The target is a PAS domain-containing protein from Alphaproteobacteria: MINSLSADVLAQVLDGLPVRIFWKDRESRYLGCNKQFAVDAGVDDPVELIGKSDYYFYPPEQAKAFRDDDADVMWKGEPKVGIVEELTLTDGKTIVLETNKYPLRDQTGKVIGIIGTYQDITARQEQNAERCRACLSELLLAT

The starting design is a 64-residue minibinder: GPRRLSEETRALIRRFAAENGLSEEAAEEMIRAFEMLGDDDITPEQQEEIIQAIRQMVILALSQ

The two are predicted to dock like this:
Amino acid sequence: MINSLSADVLAQVLDGLPVRIFWKDRESRYLGCNKQFAVDAGVDDPVELIGKSDYYFYPPEQAKAFRDDDADVMWKGEPKVGIVEELTLTDGKTIVLETNKYPLRDQTGKVIGIIGTYQDITARQEQNAERCRACLSELLLAT
Amino acid sequence: GPRRLSEETRALIRRFAAENGLSEEAAEEMIRAFEMLGDDDITPEQQEEIIQAIRQMVILALSQ
Repeated sequence: MINSLSADVLAQVLDGLPVRIFWKDRESRYLGCNKQFAVDAGVDDPVELIGKSDYYFYPPEQAKAFRDDDADVMWKGEPKVGIVEELTLTDGKTIVLETNKYPLRDQTGKVIGIIGTYQDITARQEQNAERCRACLSELLLAT
Repeated sequence: GPRRLSEETRALIRRFAAENGLSEEAAEEMIRAFEMLGDDDITPEQQEEIIQAIRQMVILALSQ
């Protein structure tokens, strides 16, 4: 099968970027991702995700939530940004993501899928939780 | 903080653009947009530029 030169170059470019990136078709099946995303999904090569749904990789509740957001973005044709959600890694640990999702449009403007990015914000959320506990303790002592 | 892309990644973007009939100026715009991905203070307008660059590359790669 002919391996597209542009697809190979695209993968290498996206592997150089400091975020996780993925794109899916209209049925929320993976069309591609960068290496960082593939590592989080527990696979060695982004090719292994192609054609699969989130149910293959993630707990059913997470997969349903991810796919519901995909469907909403594609149905409305509008981005959904700043999504704070949990991801269960292959070792069973959870991390907290900030995810952005956009309609993937062809040259005619037709929505043909979704494109998404995320970053791990677990450290930021842990810092925020500690500040909230400290603030609550201070408030309770003042009363 | 903002991170510049490696010279290797910039060269790959330029190669991708050339192979798909895009101008050198388009390649430099893609590089600039992608360098914004490492910036913690991205405006909504800058985020749109980044996504349009990613979209353009994905669509071109899919049409191969």

The site combines a helix rich in nonpolar side chains (target L5, V9, L10, V13), the loop after it (L17, P18, V19) and one face of a sheet (I21, W23, Y102, L104, I115). Binder helix 1 lies along the target helix, helix 2 meets the loop, and helix 3 crosses the sheet. All structures and binding outcomes here are predictions from modelled complexes, not measurements. Each mutant is compared with its parent, the best design up to that point, and mutations always refer to the binder.

The first mutant is R15I+E19L+I54Y. In the parent, R15 grazes target L5 and V9, E19 rests on target L5, and I54 sits against target I21 and I115. Predicted affinity decreases sharply. The model cannot place the mutant reliably, so there are no new contacts to read. Tyrosine may be too bulky for the space at position 54, but the three effects cannot be separated. The parent stays.

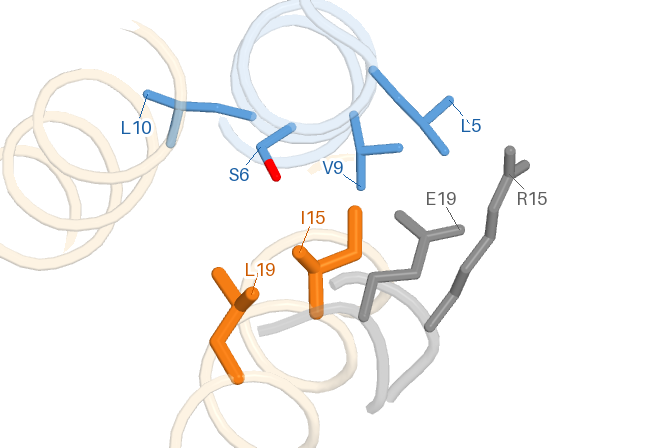
E19L and R15I, laid onto the parent's pose near target L5, S6, V9 and L10, with old side chains gray, new ones orange and target residues blue. Each close-up shows one of several predicted models, with close polar atoms joined by dashes; the discussion ignores those that don't recur across predictions.

I51H+V58I alters helix 3, where I51 contacts target Y102 and V58 contacts target W23 and L104. The modelled interaction gets much stronger, and both mutations are carried forward. H51 still meets target Y102, while I58 lies against target W23 and I115. Binder I59 gains target Q107, and binder I54 loses target I115. A ring may suit the neighbouring tyrosine, and the extra carbon at 58 may fill nonpolar space, though neither mutation is tested alone.

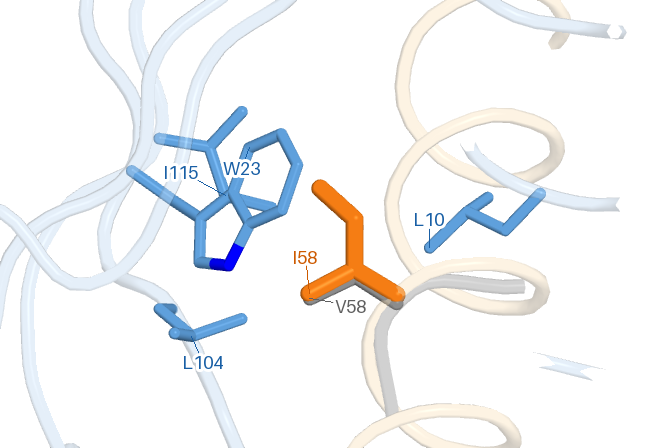
V58I among target L10, W23, L104 and I115.

In N20Q+Q64H, the residues replaced lie near the start of the target helix: N20 hydrogen-bonds to target S6, and Q64 touches target S4 and S6. This mutant ranks worse and is set aside. Q20 keeps the hydrogen bond, but H64 only brushes target N3. The cost could come from lost terminal packing or from holding a longer, more flexible amide in place at 20.

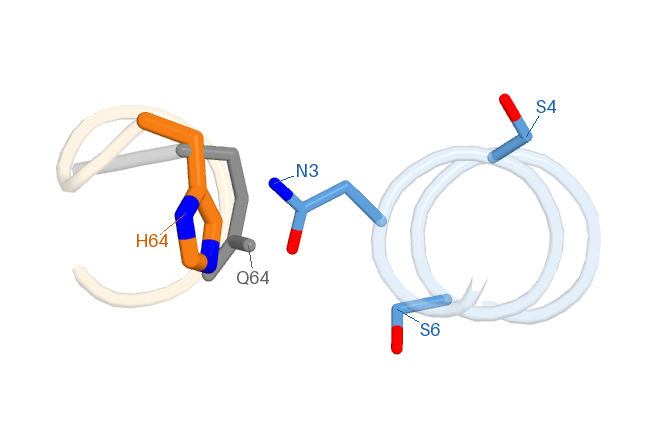
Q64H near target N3, S4 and S6.

I13V removes one carbon from a helix 1 side chain that faces target V13. Predicted affinity increases, and the mutant becomes the parent. The new valine touches the same target residue, so the contacts do not explain the gain. Possibly the smaller side chain lets the helices fit together more comfortably.

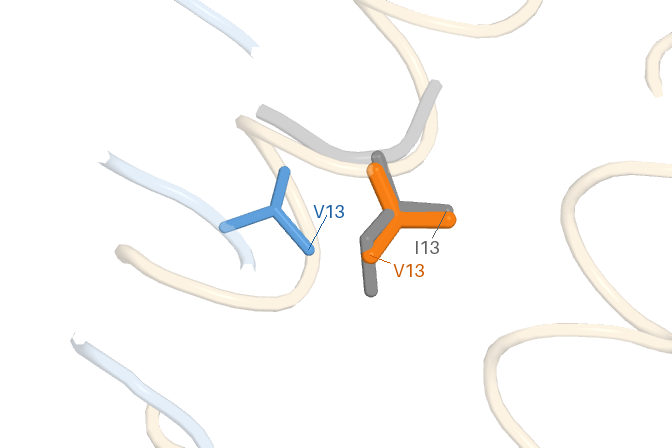
I13V opposite target V13.

T9Q lengthens a helix 1 residue that lightly touches target V13, G16 and L17. The mutation is expected to reduce affinity and is not kept. Q9 hydrogen-bonds to the backbone of target G16, and binder F34 gains contact with target V13. However, binder L5 loses target L17, and binder F16 loses target L10. A new hydrogen bond must compete with water, and this one probably does not repay the disturbed packing.

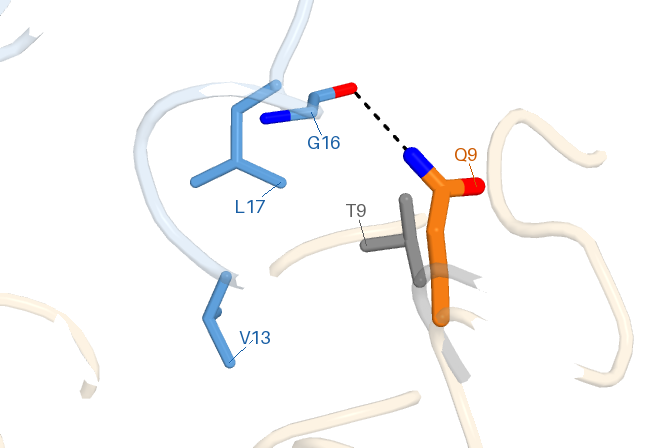
T9Q beside target V13, G16 and L17.

R55A truncates a helix 3 arginine that hydrogen-bonds to the backbone of target R105 and D106 and leans on target I115. By the model, this mutant is more likely to bind, and it becomes the parent. A55 scarcely reaches target L104 and I115, and binder I58 loses target I115. In exchange, binder E48 gains packing and a backbone hydrogen bond with target Y102, and binder H51 hydrogen-bonds to target T117. Removing the long side chain seems to let the earlier part of helix 3 settle onto the sheet.

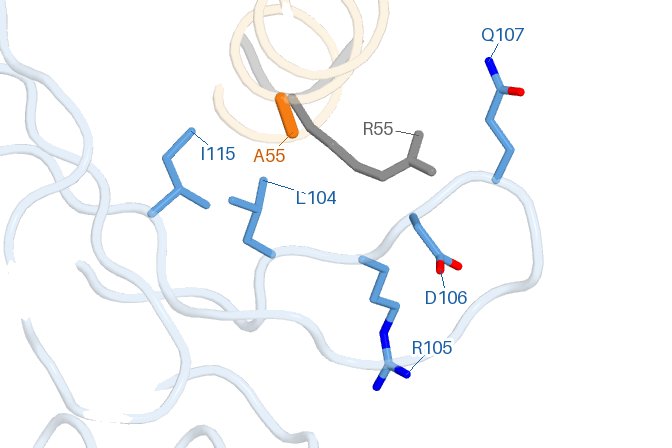
R55A with target L104, R105, D106, Q107 and I115.

L5F+E48A changes a loop leucine that touches target L17 and the glutamate now lying against target Y102. The modelled interaction gets weaker, so the parent is retained. F5 and A48 preserve those contacts, including the backbone hydrogen bond, while binder T9 loses target G16. The contacts explain little here. A poorly fitting ring or the smaller surface of alanine could be responsible.

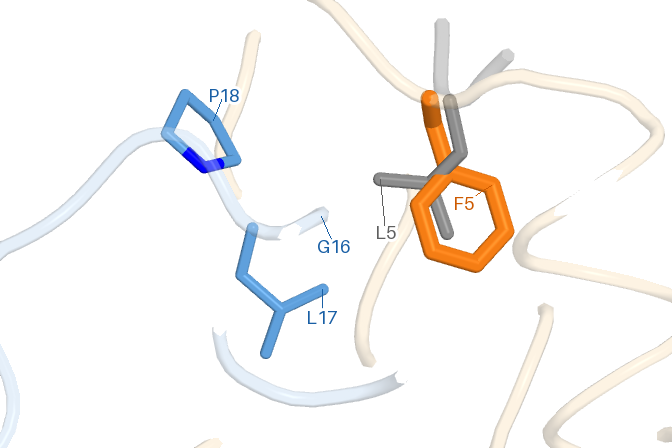
L5F next to target G16, L17 and P18.

H51M+A55Q replaces a histidine that contacts target N100, Y102 and T117, hydrogen-bonding to the last, and an alanine just within reach of target L104 and I115. The mutant ranks far worse and is discarded. M51 touches target Y102, I115 and T117 but makes no hydrogen bond. Q55 bonds to the backbone of target R105 and touches target I115, much as arginine did, and binder E48 loses its hold on target Y102. This fits the idea that a long residue at 55 unseats the helix, although losing the histidine may matter as much.

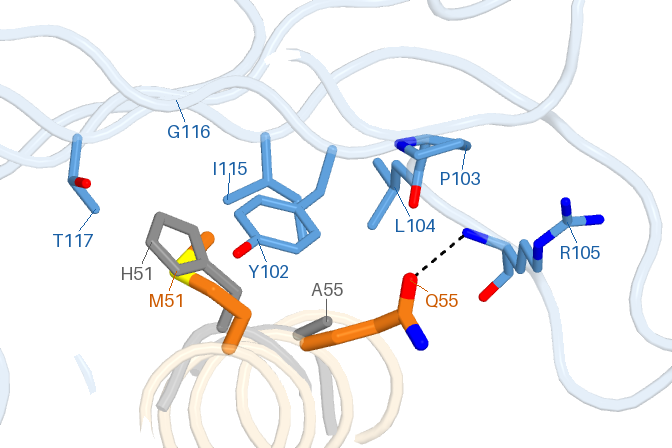
H51M and A55Q over target Y102, L104, R105, I115 and T117.

L37A+E48D shortens two side chains. L37, on helix 2, covers target L17, P18 and V19, while E48 has packing and a backbone hydrogen bond with target Y102. Predicted affinity is essentially unchanged, and the parent stays. A37 loses target L17, whereas D48 adds a hydrogen bond to target Y102. Binder G38 also gains a backbone hydrogen bond with target Q119, and binder D40 a salt bridge with target R124. These polar gains may offset the lost packing.

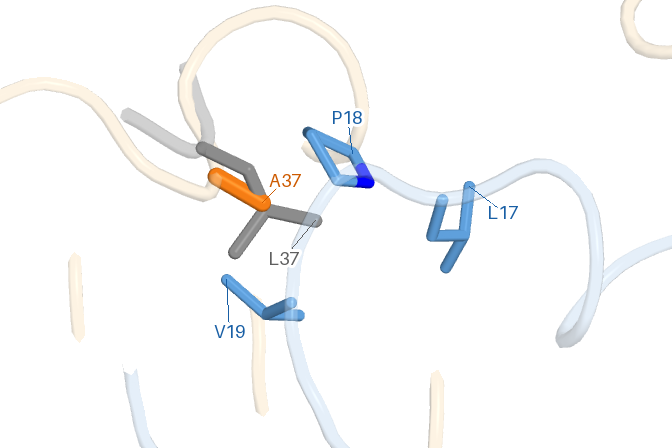
L37A facing target L17, P18 and V19.

D41R reverses the charge of a binder loop residue that has no lasting contact with the target. The mutant ranks about level with the parent and is not adopted. R41 likewise finds no stable partner, although binder I59 picks up target R105. Charge probably matters little at a position outside the interface.

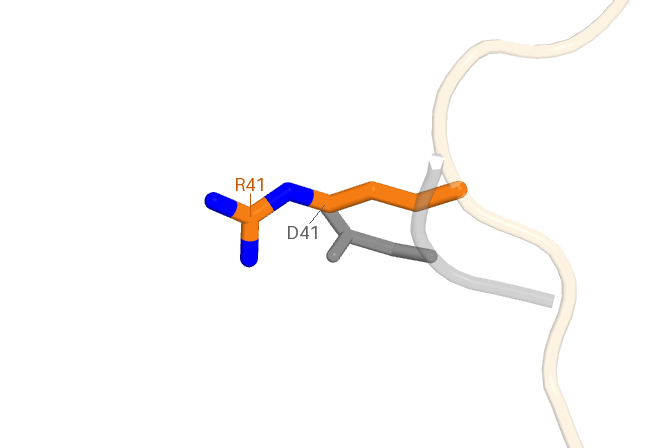
D41R, with no target residue close enough to be drawn.

L37Y puts an aromatic ring in place of the leucine spanning target L17, P18 and V19. Predicted affinity decreases, and leucine is retained. Y37 keeps target P18 and V19 but misses L17, which binder I54 now touches. Binder I58 and I59 gain target I115 and R105, respectively. The flat ring presumably fits the loop less well than a branched aliphatic side chain.

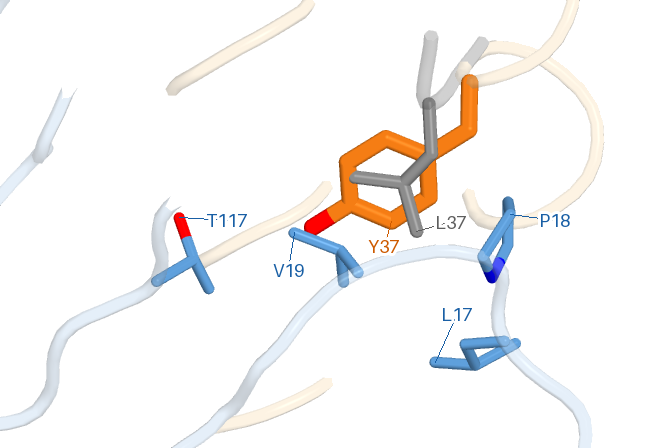
L37Y with target L17, P18, V19 and T117.

L37N exchanges the same leucine, with the same loop contacts, for a small polar amide. The modelled interaction gets much weaker, and the parent stands. N37 holds only target V19, and new contacts from binder E19, I54 and I58 to target L5, L17 and L10, respectively, do not compensate. Asparagine probably gives up packing while also shedding water against a surface that offers it no hydrogen bond, a penalty alanine would avoid.

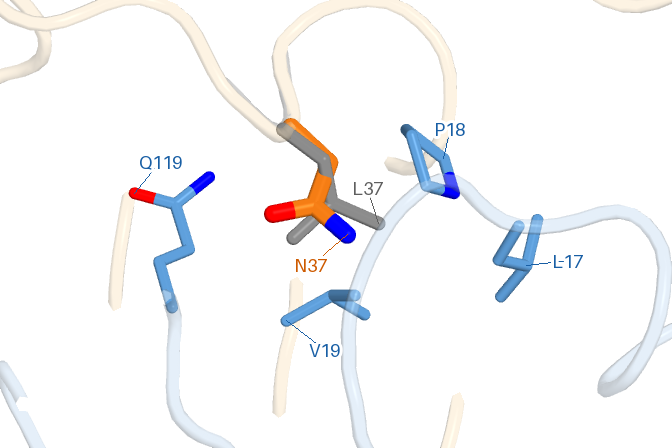
L37N near target L17, P18, V19 and Q119.

E19L+E48D pairs two mutations seen earlier in other combinations. E19 skims target L5, S6 and V9, and E48 lies against target Y102 with its backbone hydrogen bond. The pair is expected to enhance affinity, and both are carried forward. L19 settles on target L5 and V9, D48 again adds a hydrogen bond to target Y102, and binder I58 regains target I115. Leucine plausibly suits the nonpolar helix face, and the shorter acid may align better with the tyrosine, but their shares are unknown. A mutation from a rejected combination can evidently still belong in a better one.

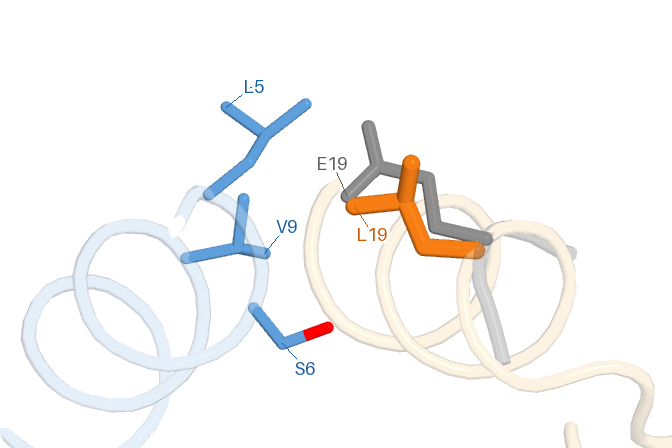
E19L alongside target L5, S6 and V9.

Q47I makes a helix 3 position nonpolar, where glutamine now only grazes target N100 and Y102. Predicted affinity holds about steady, so the parent is unchanged. I47 makes fuller contact with both residues. Because this patch is partly polar, the added packing may be offset by the cost of covering it.

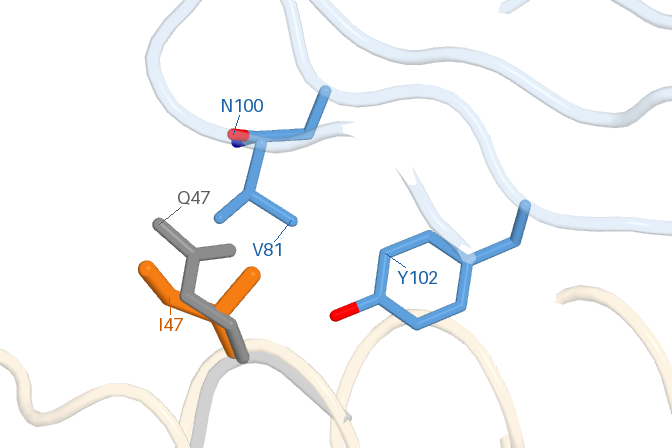
Q47I near target V81, N100 and Y102.

S63E places an acid at the end of helix 3, where serine has no consistent target partner. By the model, the mutant is about as likely to bind as the parent, which is kept. E63 touches target Q107 and hydrogen-bonds to it. At the rim of the site, water can probably satisfy both groups equally well.

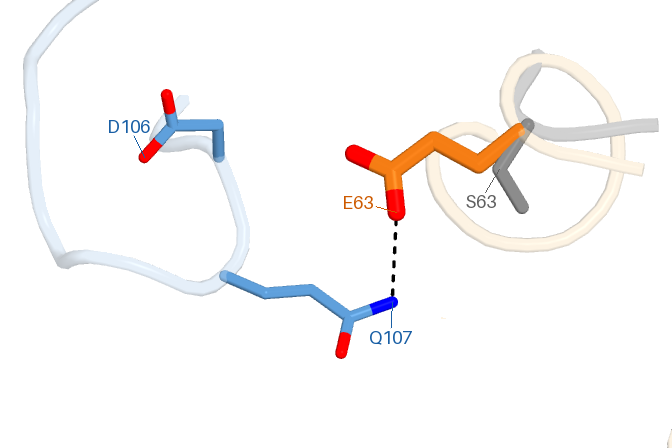
S63E beside target D106 and Q107.

G38F+Q47I+A61V introduces three nonpolar side chains. In the parent, G38 is in marginal contact with target Q119, Q47 brushes target N100 and Y102, and A61 rests on target L10. The modelled interaction gets stronger, and all three are kept. F38 lies on target P18, I47 meets target N100 and Y102, and V61 reaches target S6 and A7 as well as L10. Binder I58 gains target L104, while binder L5 and T9 lose target L17 and G16, respectively. Since Q47I alone is neutral, the gain more likely comes from the ring against proline, the fuller packing at 61, or the combination.

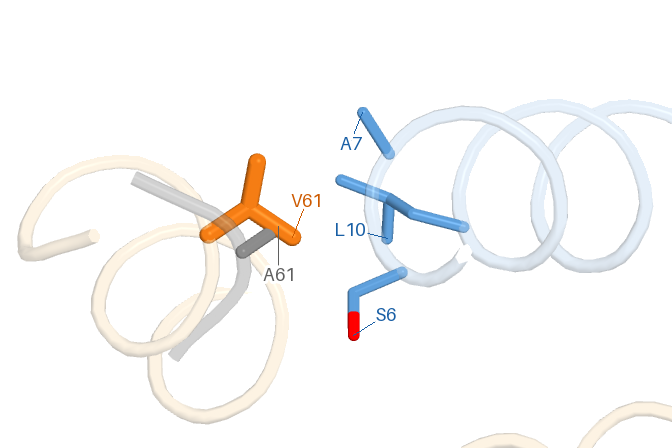
A61V against target S6, A7 and L10.

This mutant is the best design overall and ranks far better than the start, with a confidently predicted interface. It carries I13V+E19L+G38F+Q47I+E48D+I51H+R55A+V58I+A61V: GPRRLSEETRALVRRFAALNGLSEEAAEEMIRAFEMLFDDDITPEQIDEIHQAIAQMIILVLSQ

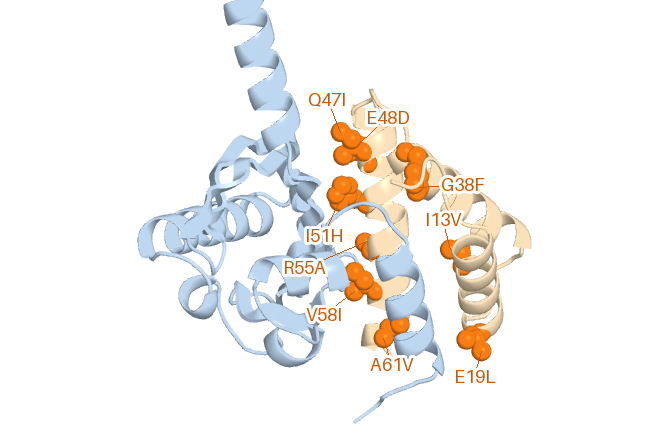
The whole final complex, with the target pale blue, the binder pale orange and side chains that differ from the start as orange spheres.

The predictions favor a mainly nonpolar binder face with closely matched side-chain sizes. Binder L12, V13, F16, L19, M57 and V61 cover the target helix, with valine preferred to isoleucine at 13. Binder F34, L37 and F38 cover the target loop, and binder I54, I58 and I59 supply branched aliphatic packing on the sheet. Polar residues sit where they have specific partners: binder N20 with target S6, binder D48 with target Y102, and binder H51 with target T117. Binder position 55 is best kept small.

The predictions disfavor an amide or tyrosine at binder position 37, and long side chains at 9 or 55 that gain a hydrogen bond while disturbing neighbouring contacts. Tyrosine at 54 and methionine at 51 are suspect, though seen only in combinations. Reversing the charge at 41 or adding a rim hydrogen bond at 63 brings no expected gain in affinity.